Scientist: The target is a bacterial histidine kinase, possibly just one domain of it: MRPTISSLLEEKGYDIHAVSMHDSVFYAIRKMAKADIGALLVIEKDRLVGVFSERDYTRKIVLRGKSSKDTSVEEVMSRDVVTIEKGTSIDDAMALMTENRVRHLPVFDGDRLIGVVSIGDVVKAVIMNQEYIIKQLKDGWPEKSMTA

The starting design is a 94-residue minibinder: MSVLEQFKIWLKWNIEEFVDFGYALLLLGKWLKKKEDDDDDDDEEDEKFKGLDPEELKEEIRFISKFILRQFIESVLIFRVYKKRLKKIDDDDD

Structure prediction before any mutation:
């Protein structure tokens, strides 16, 4: 049975940390700090409209000399949001994150946003799954290259 | 694409972000030091940061620095652990 994003969410939790696109970057950074997370979903009228991350802060606020109090999330957020379905395999989620260079994936169950997974969550799960598969191969098959 | 190739790509991304943020810290560090030493410094390089509150900026930078450094360290450690595990499997036949 291949592990899926559903099983990952069951283990990590279903918390969704979000802001409005009209919130200041100042507010957003402090919300990220309080929750100890690197990104917030941007939700407007119950619709996912973007993602705001620490990378957006670095590249679009700090390097441009902007004030976080005077800049809205809308001005700097990523609008092309890559999402996944809860039934997506962990390996496919990893590949999608790599191909799209994204560190966070909002997770949907049909039309319902049910959670968020990070690249750290996914990478850890990939490693644990491969350890499980490697152990099954060693326990279930003779050693292929072993010489006594 | 193999898992190891994906980890290499992820490590490269974290290095790039770490370098970009390090450059931002150098620029801000020069600006903050000038602010503490000389209130009337109107250097054109400092104009970019004019009007910013140094204490608010330090707080934001402290949080972001912790996060970027943690991501960088985690990617290096994961890459090393994964390589060692793959090598151990391959080397056990000798």
């Amino acid at each position: 049975m291949r592990p899926t994003i559903s099983s990952l969410l069951e283990e990590k939790g279903y918390d969704i940390h979000a802001v409005s696109m009209h919130d200041s970057v100042f507010y957003a950074i402090r919300k990220m700090a309080k929750a100890d997370i690197g990104a917030l979903l941007v939700i407007e009228k119950d619709r996912l409209v973007g993602v705001f991350s620490e990378r957006d802060y670095t590249r679009k606020i700090v390097l441009r000399g902007k004030s976080s109090k005077d800049t809205s999330v809308e001005e700097v957020m990523s609008r092309d949001v890559v999402t996944i379905e809860k039934g997506t395999s962990i390996d496919d989620a990893m590949a999608l994150m790599t191909e799209n260079r994204v560190r966070h994936l909002p997770v949907f169950d049909g039309d319902r946003l049910i959670g968020v997974v990070s690249i750290g969550d996914v990478v850890k799960a990939v490693i644990m799954n491969q350890e499980y598969i490697i152990k099954q191969l060693k326990d279930g098959w003779p050693e292929k290259s072993m010489t006594a | 694409m193999s898992v190891l190739e994906q980890f290499k790509i992820w490590l490269k991304w974290n290095i790039e972000e770490f370098v970009d943020f390090g450059y931002a810290l150098l620029l801000l560090g020069k600006w903050l030091k000038k602010k503490e030493d000389d209130d009337d410094d109107d250097d054109e390089e400092d104009e970019k940061f004019k009007g910013l509150d140094p204490e608010e900026l330090k707080e934001e930078i402290r949080f972001i620095s912790k996060f970027i450094l943690r991501q960088f360290i985690e990617s290096v450690l994961i890459f090393r652990v994964y390589k060692k595990r793959l090598k151990k499997i391959d080397d056990d036949d000798d």

How does it sit?

Colleague: Mostly on its first and third helices. Binder V3, F7, W10 and I78 cover a hydrophobic patch that includes target M94, I119, V123 and I127, while binder E60, F63, I64 and F67 lie along the region around target A33 and Y57. Acidic binder side chains pair with target R30, R59, R101 and R103. All structures and binding effects here are computed predictions, not measurements. Each mutation is made on the best design so far, the template.

Scientist: What's the binding outcome of D93R?

Colleague: No meaningful shift is predicted. Binder position 93, at the end of the third helix, has no stable contact with the target as aspartate or arginine, so the reversed charge seems to have nothing to act on.

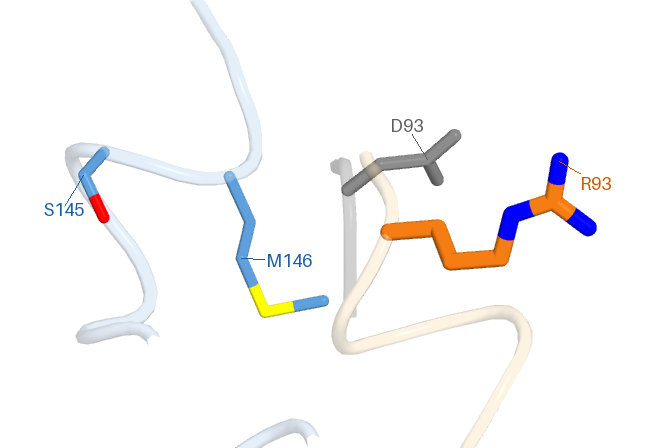
D93R near target S145 and M146, with the old side chain in gray, the new one in orange and target residues in blue. Only one of the repeated predictions is pictured each time, with dashes for its possible hydrogen bonds; only those that persist from model to model count as bonds in the text.

Scientist: Give me a call on Q6A: keep, cut, or indifferent?

Colleague: Indifferent; predicted binding is flat, so Q6 stays. In the binder's first helix, it touches target M94 and hydrogen-bonds to T98 and the A95 backbone. Alanine retains only the M94 contact. Those bonds may be worth little, or gains elsewhere, such as binder E74 pairing with target K124, may offset them.

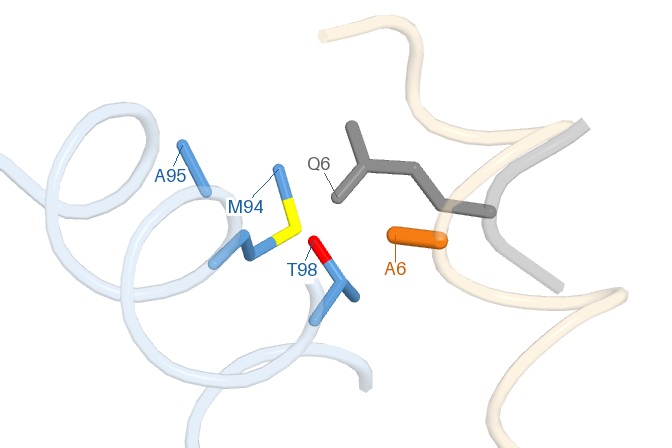
Q6A with target M94, A95 and T98.

Scientist: What's the verdict on F63M?

Colleague: Neutral, with computed binding unchanged. In the third helix, phenylalanine rests on target M32 and A33, and methionine on R30 and A33. A flexible hydrophobic chain can apparently stand in for the ring.

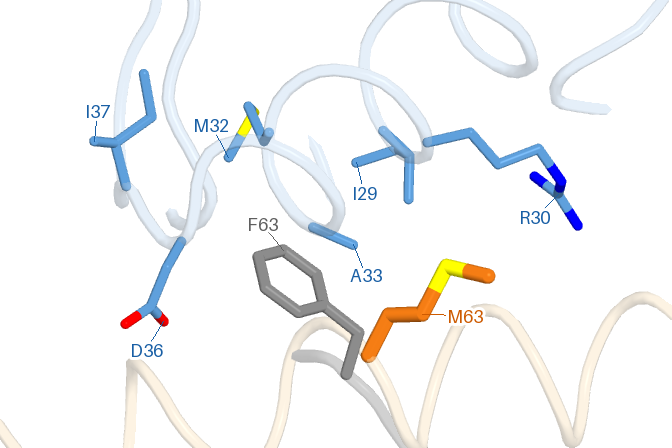
F63M with target I29, R30, M32, A33, D36 and I37.

Scientist: If we introduced I89L, should we expect the binder to improve?

Colleague: No, expect no meaningful change. Isoleucine, late in the third helix, touches target I134, whereas leucine finds no lasting partner. That peripheral contact appears dispensable.

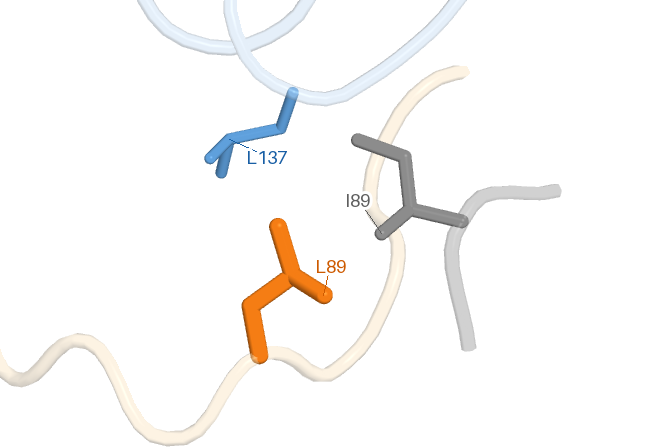
I89L near target L137, with the old binder laid onto the new pose.

Scientist: Does the K48Q variant bind the target more tightly than the template?

Colleague: No, modelled binding is essentially unchanged. The lysine, in the second helix, lies against target R64 and hydrogen-bonds to the L63 backbone. Glutamine gives up that bond but touches R64 and G65, which looks like an even exchange.

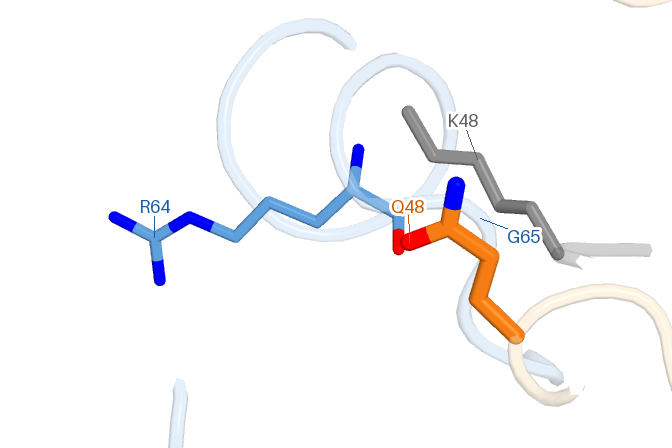
K48Q with target R64 and G65, the old binder overlaid on the new pose.

Scientist: Explain what D93L does to binding.

Colleague: It leaves predicted binding unchanged. Like the aspartate, leucine makes no steady contact, and a hydrophobic side chain offers little without a surface to bury against. Binder E74 pairs with target K124 in this model, to no evident benefit.

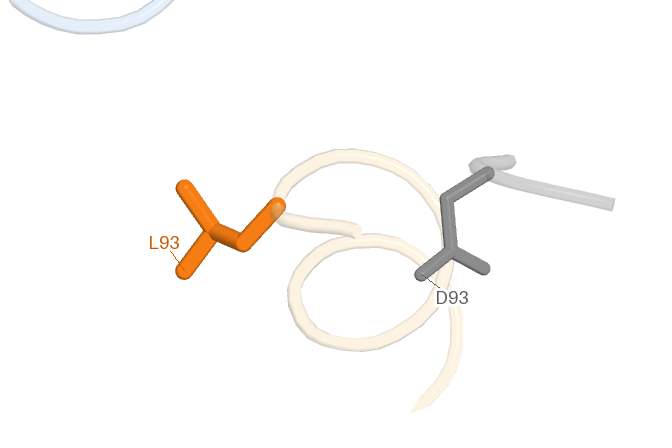
D93L, with the old binder overlaid on the new pose and no target residue near enough to draw.

Scientist: And the outcome of D93M?

Colleague: No real shift in the prediction. Methionine doesn't engage the target either, while binder Y82 takes over from I78 against target I127. Position 93 seems to lie outside the working interface.

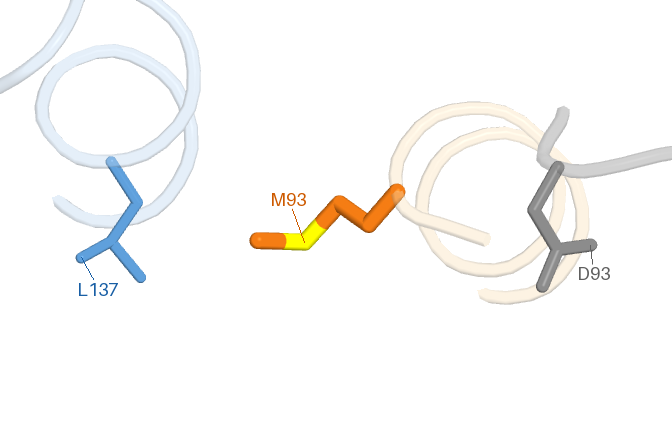
D93M near target L137, with the old binder superimposed on the new pose.

Scientist: Keep, cut, or indifferent on N14Q?

Colleague: Indifferent; computed binding holds level. Either amide hydrogen-bonds from the first helix to target R103, so the extra length seems tolerated. Binder E17 gains packing against that arginine, while binder Q6 loses its contacts with target M94 and T98.

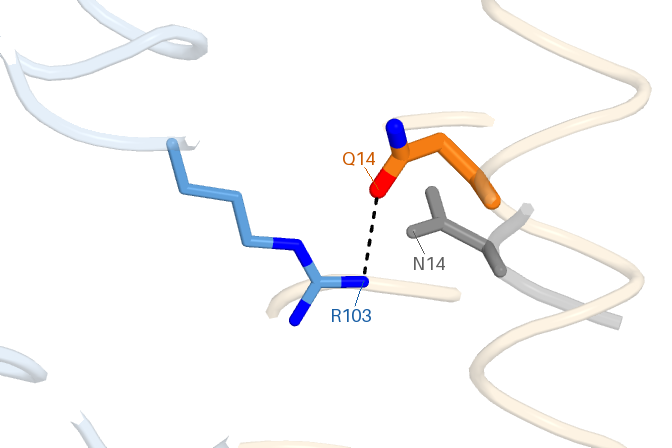
N14Q with target R103.

Scientist: What's your verdict on F21H?

Colleague: Neutral, as predicted binding stays put. Phenylalanine in the first helix leans on target T58, which the smaller, more polar histidine only grazes. That contact probably carries little weight.

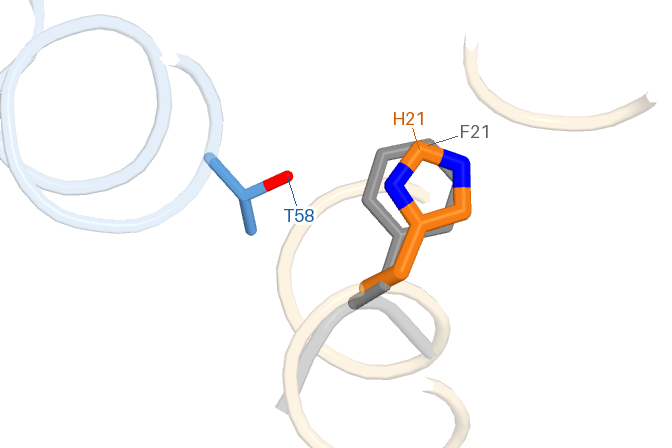
F21H with target T58.

Scientist: Should we expect an improvement from E60D?

Colleague: Yes, an improvement is expected, and this becomes the template. Glutamate in the third helix packs against target I29, R30 and Y57, forms a salt bridge with R30, and hydrogen-bonds to Y57 and S68. Aspartate keeps just the R30 bridge and the Y57 bond.

Those losses don't explain a gain, but the pose also shifts. Binder F63 reaches target I29, binder K66 pairs with target D36, and binder M1 meets target E99, while V3 and Q6 in the binder lose contacts. The shorter acid may let the helices seat better while preserving its polar anchoring.

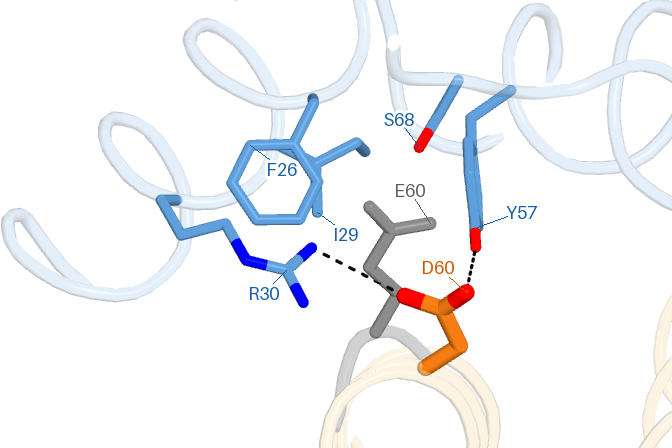
E60D with target F26, I29, R30, Y57 and S68.

Scientist: Does W10Y bind more tightly than this template?

Colleague: No; predicted binding is much weaker. Tryptophan in the first helix sits on target T98, whereas tyrosine sits on I119. The pose moves, breaking the salt bridges from binder R70 to target E54 and from binder E56 to target K69. The cost may come from that rearrangement more than from the smaller ring itself.

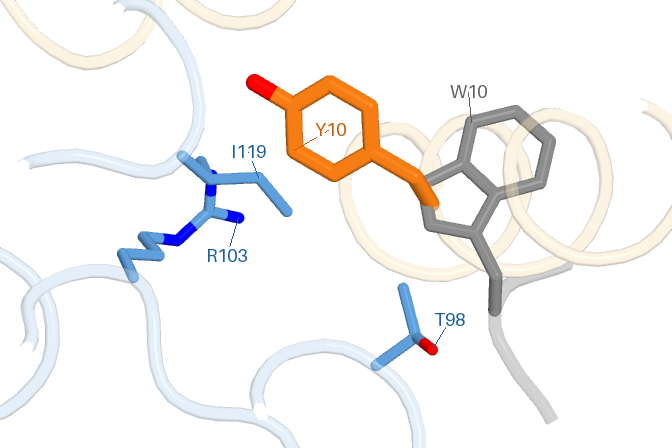
W10Y with target T98, R103 and I119.

Scientist: Explain what V81M does.

Colleague: It impairs modelled binding, so valine stays. In the template's pose, this third-helix residue nestles among target M94, V126 and I127. Methionine touches only I127, the binder shifts, and its W13 loses target V102 and R103. A compact, branched side chain probably fits this hydrophobic spot better than a long one.

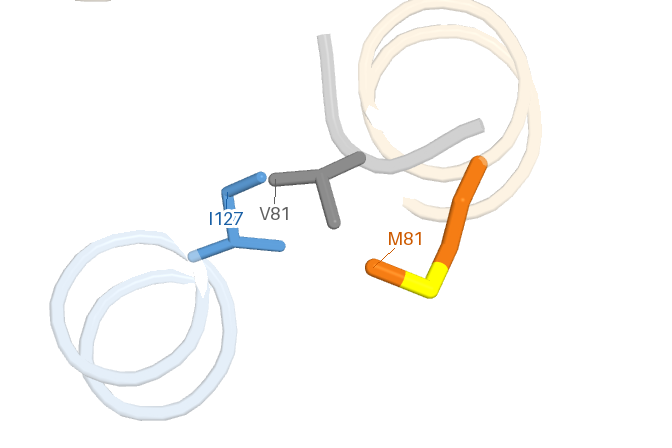
V81M with target I127, the old binder laid onto the new pose.

Scientist: What's the binding outcome of R70K?

Colleague: A large predicted reduction. From the third helix, arginine forms salt bridges with target D36 and E54, while lysine holds no steady contact. The pose changes, and binder E74 loses its pairing with target R103. Charge alone seems insufficient: arginine's broad guanidinium group can span neighbouring acids in a way lysine's amine may not.

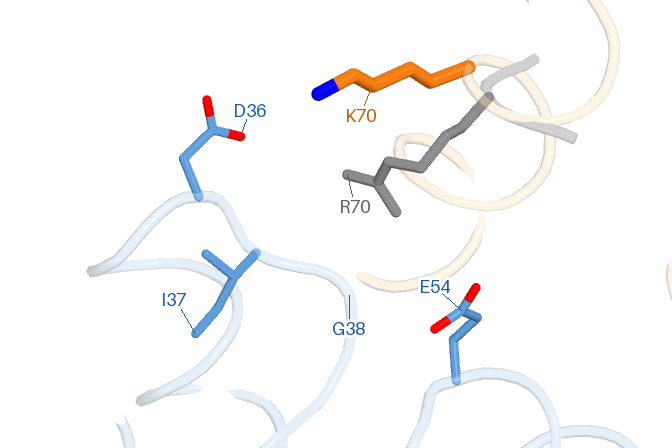
R70K with target D36, I37, G38 and E54.

Scientist: Your call on R85K?

Colleague: Cut; predicted binding worsens. Farther along the same helix, arginine pairs with target D91, but lysine pairs with and packs against E131. The binder shifts, and its W13 again leaves target V102 and R103. The D91 pairing may help hold the preferred pose, which a bridge to another acid doesn't do.

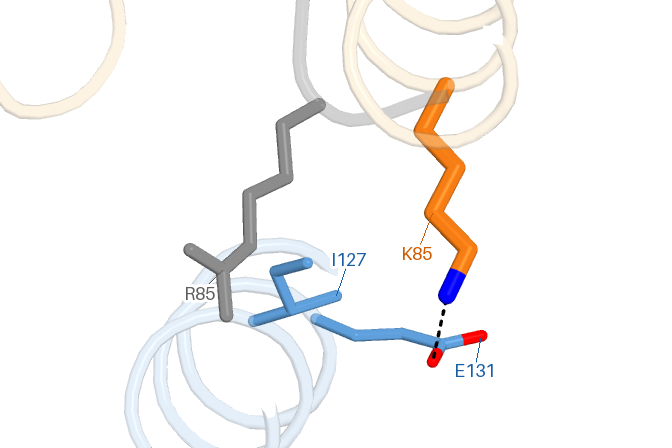
R85K with target I127 and E131, the old binder overlaid on the new pose.

Scientist: What's the verdict on F49Y?

Colleague: Neutral; computed binding is unchanged. Phenylalanine in the second helix only brushes target V62 and G65, and tyrosine has no stable contact. There seems little to lose here, and the added hydroxyl finds no partner.

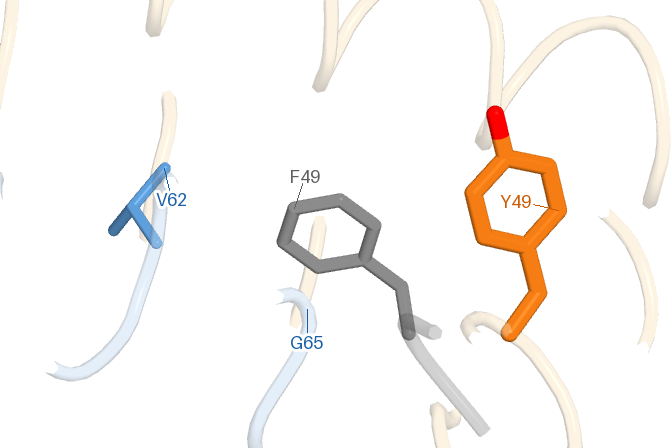
F49Y with target V62 and G65.

Scientist: If we introduced D20L, should we expect the binder to improve?

Colleague: Yes, expect an improvement, making this the new template. Aspartate in the first helix touches target R59 and L63 and forms a salt bridge with R59. Leucine instead packs against T58 and R59. Elsewhere, binder R70 gains a hydrogen bond to the target D36 backbone, while binder E17 and E56 lose their bridges to target R103 and K69.

An exposed salt bridge competes with water, and threonine and the stem of arginine both offer nonpolar surface, so covering them may be worth more. Leucine also favors a helix more than aspartate does.

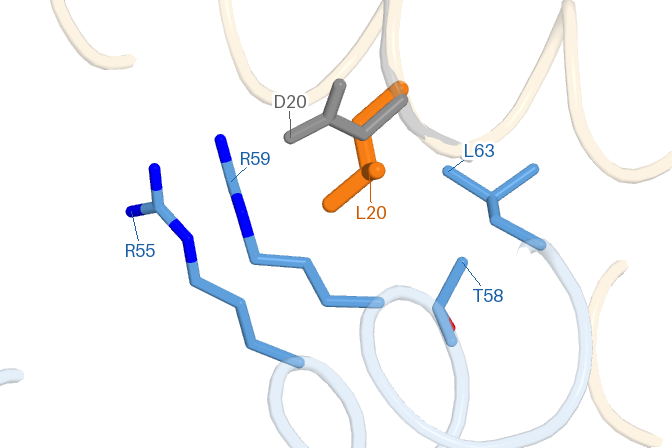
D20L with target R55, T58, R59 and L63.

Scientist: On this template, does W10Y bind more tightly?

Colleague: No, predicted binding is essentially unchanged, so tryptophan stays. Here it packs against target M97, T98 and I119 and hydrogen-bonds to T98. Tyrosine lies against I119, G120 and V123, and the shifted pose brings binder V3 onto target V126 and I127, perhaps compensating. The same mutation was predicted to be very costly before D20L, so its effect appears to depend on the rest of the interface.

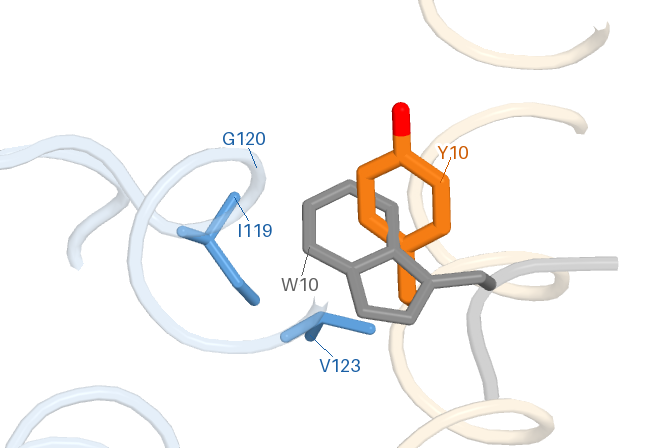
W10Y with target I119, G120 and V123, the old binder superimposed on the new pose.

Scientist: Explain what K88E does to binding.

Colleague: It leaves modelled binding where it was. Neither lysine nor glutamate makes a lasting target contact from this late position in the third helix, which probably explains why the charge doesn't matter.

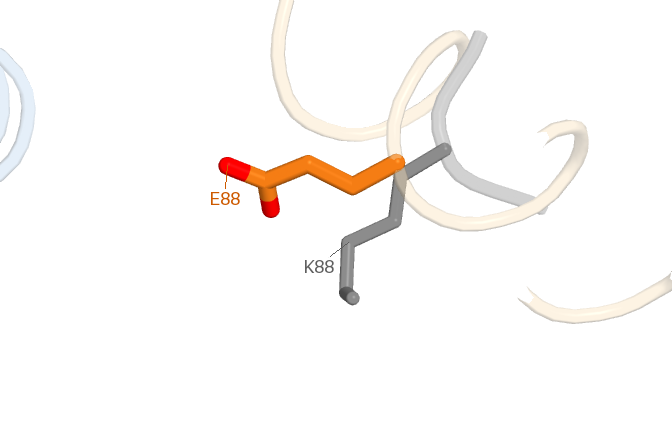
K88E, with no target residue near enough to draw.

Scientist: Which design comes out best?

Colleague: The one carrying E60D and D20L. It is predicted to bind far better than the start, with a confidently modelled interface: MSVLEQFKIWLKWNIEEFVLFGYALLLLGKWLKKKEDDDDDDDEEDEKFKGLDPEELKEDIRFISKFILRQFIESVLIFRVYKKRLKKIDDDDD

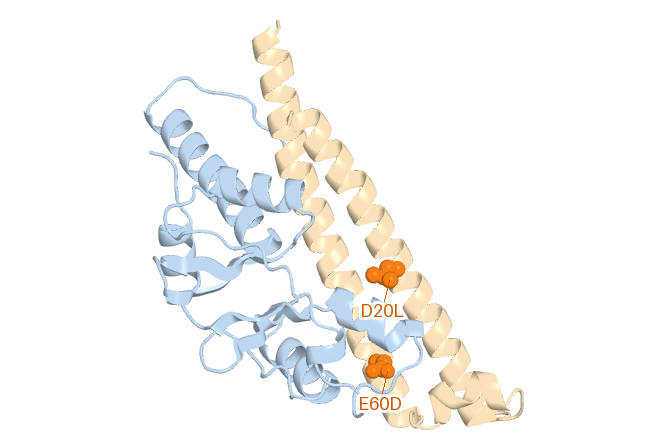
The final complex, with the target in pale blue, the binder in pale orange and side chains that differ from the start as orange spheres.

Scientist: So what does this target want from a binder?

Colleague: The predictions favor hydrophobic packing held in place by specific polar contacts. On the binder's third helix, that means a short acid at 60 bonding to target Y57, arginine at 70 spanning target D36 and E54, compact valine at 81 against target M94, V123, V126 and I127, and arginine at 85 paired with target D91. On the first helix, they favor leucine at 20 over target T58 and R59, with tryptophan the safer choice at 10, against target M97, T98 and I119.

They argue against lysine at 70 or 85 and methionine at 81, however conservative those swaps look. The mutations tried at binder positions 6, 14, 21, 48, 49 and 63, and in the tail at 88, 89 and 93, make little predicted difference.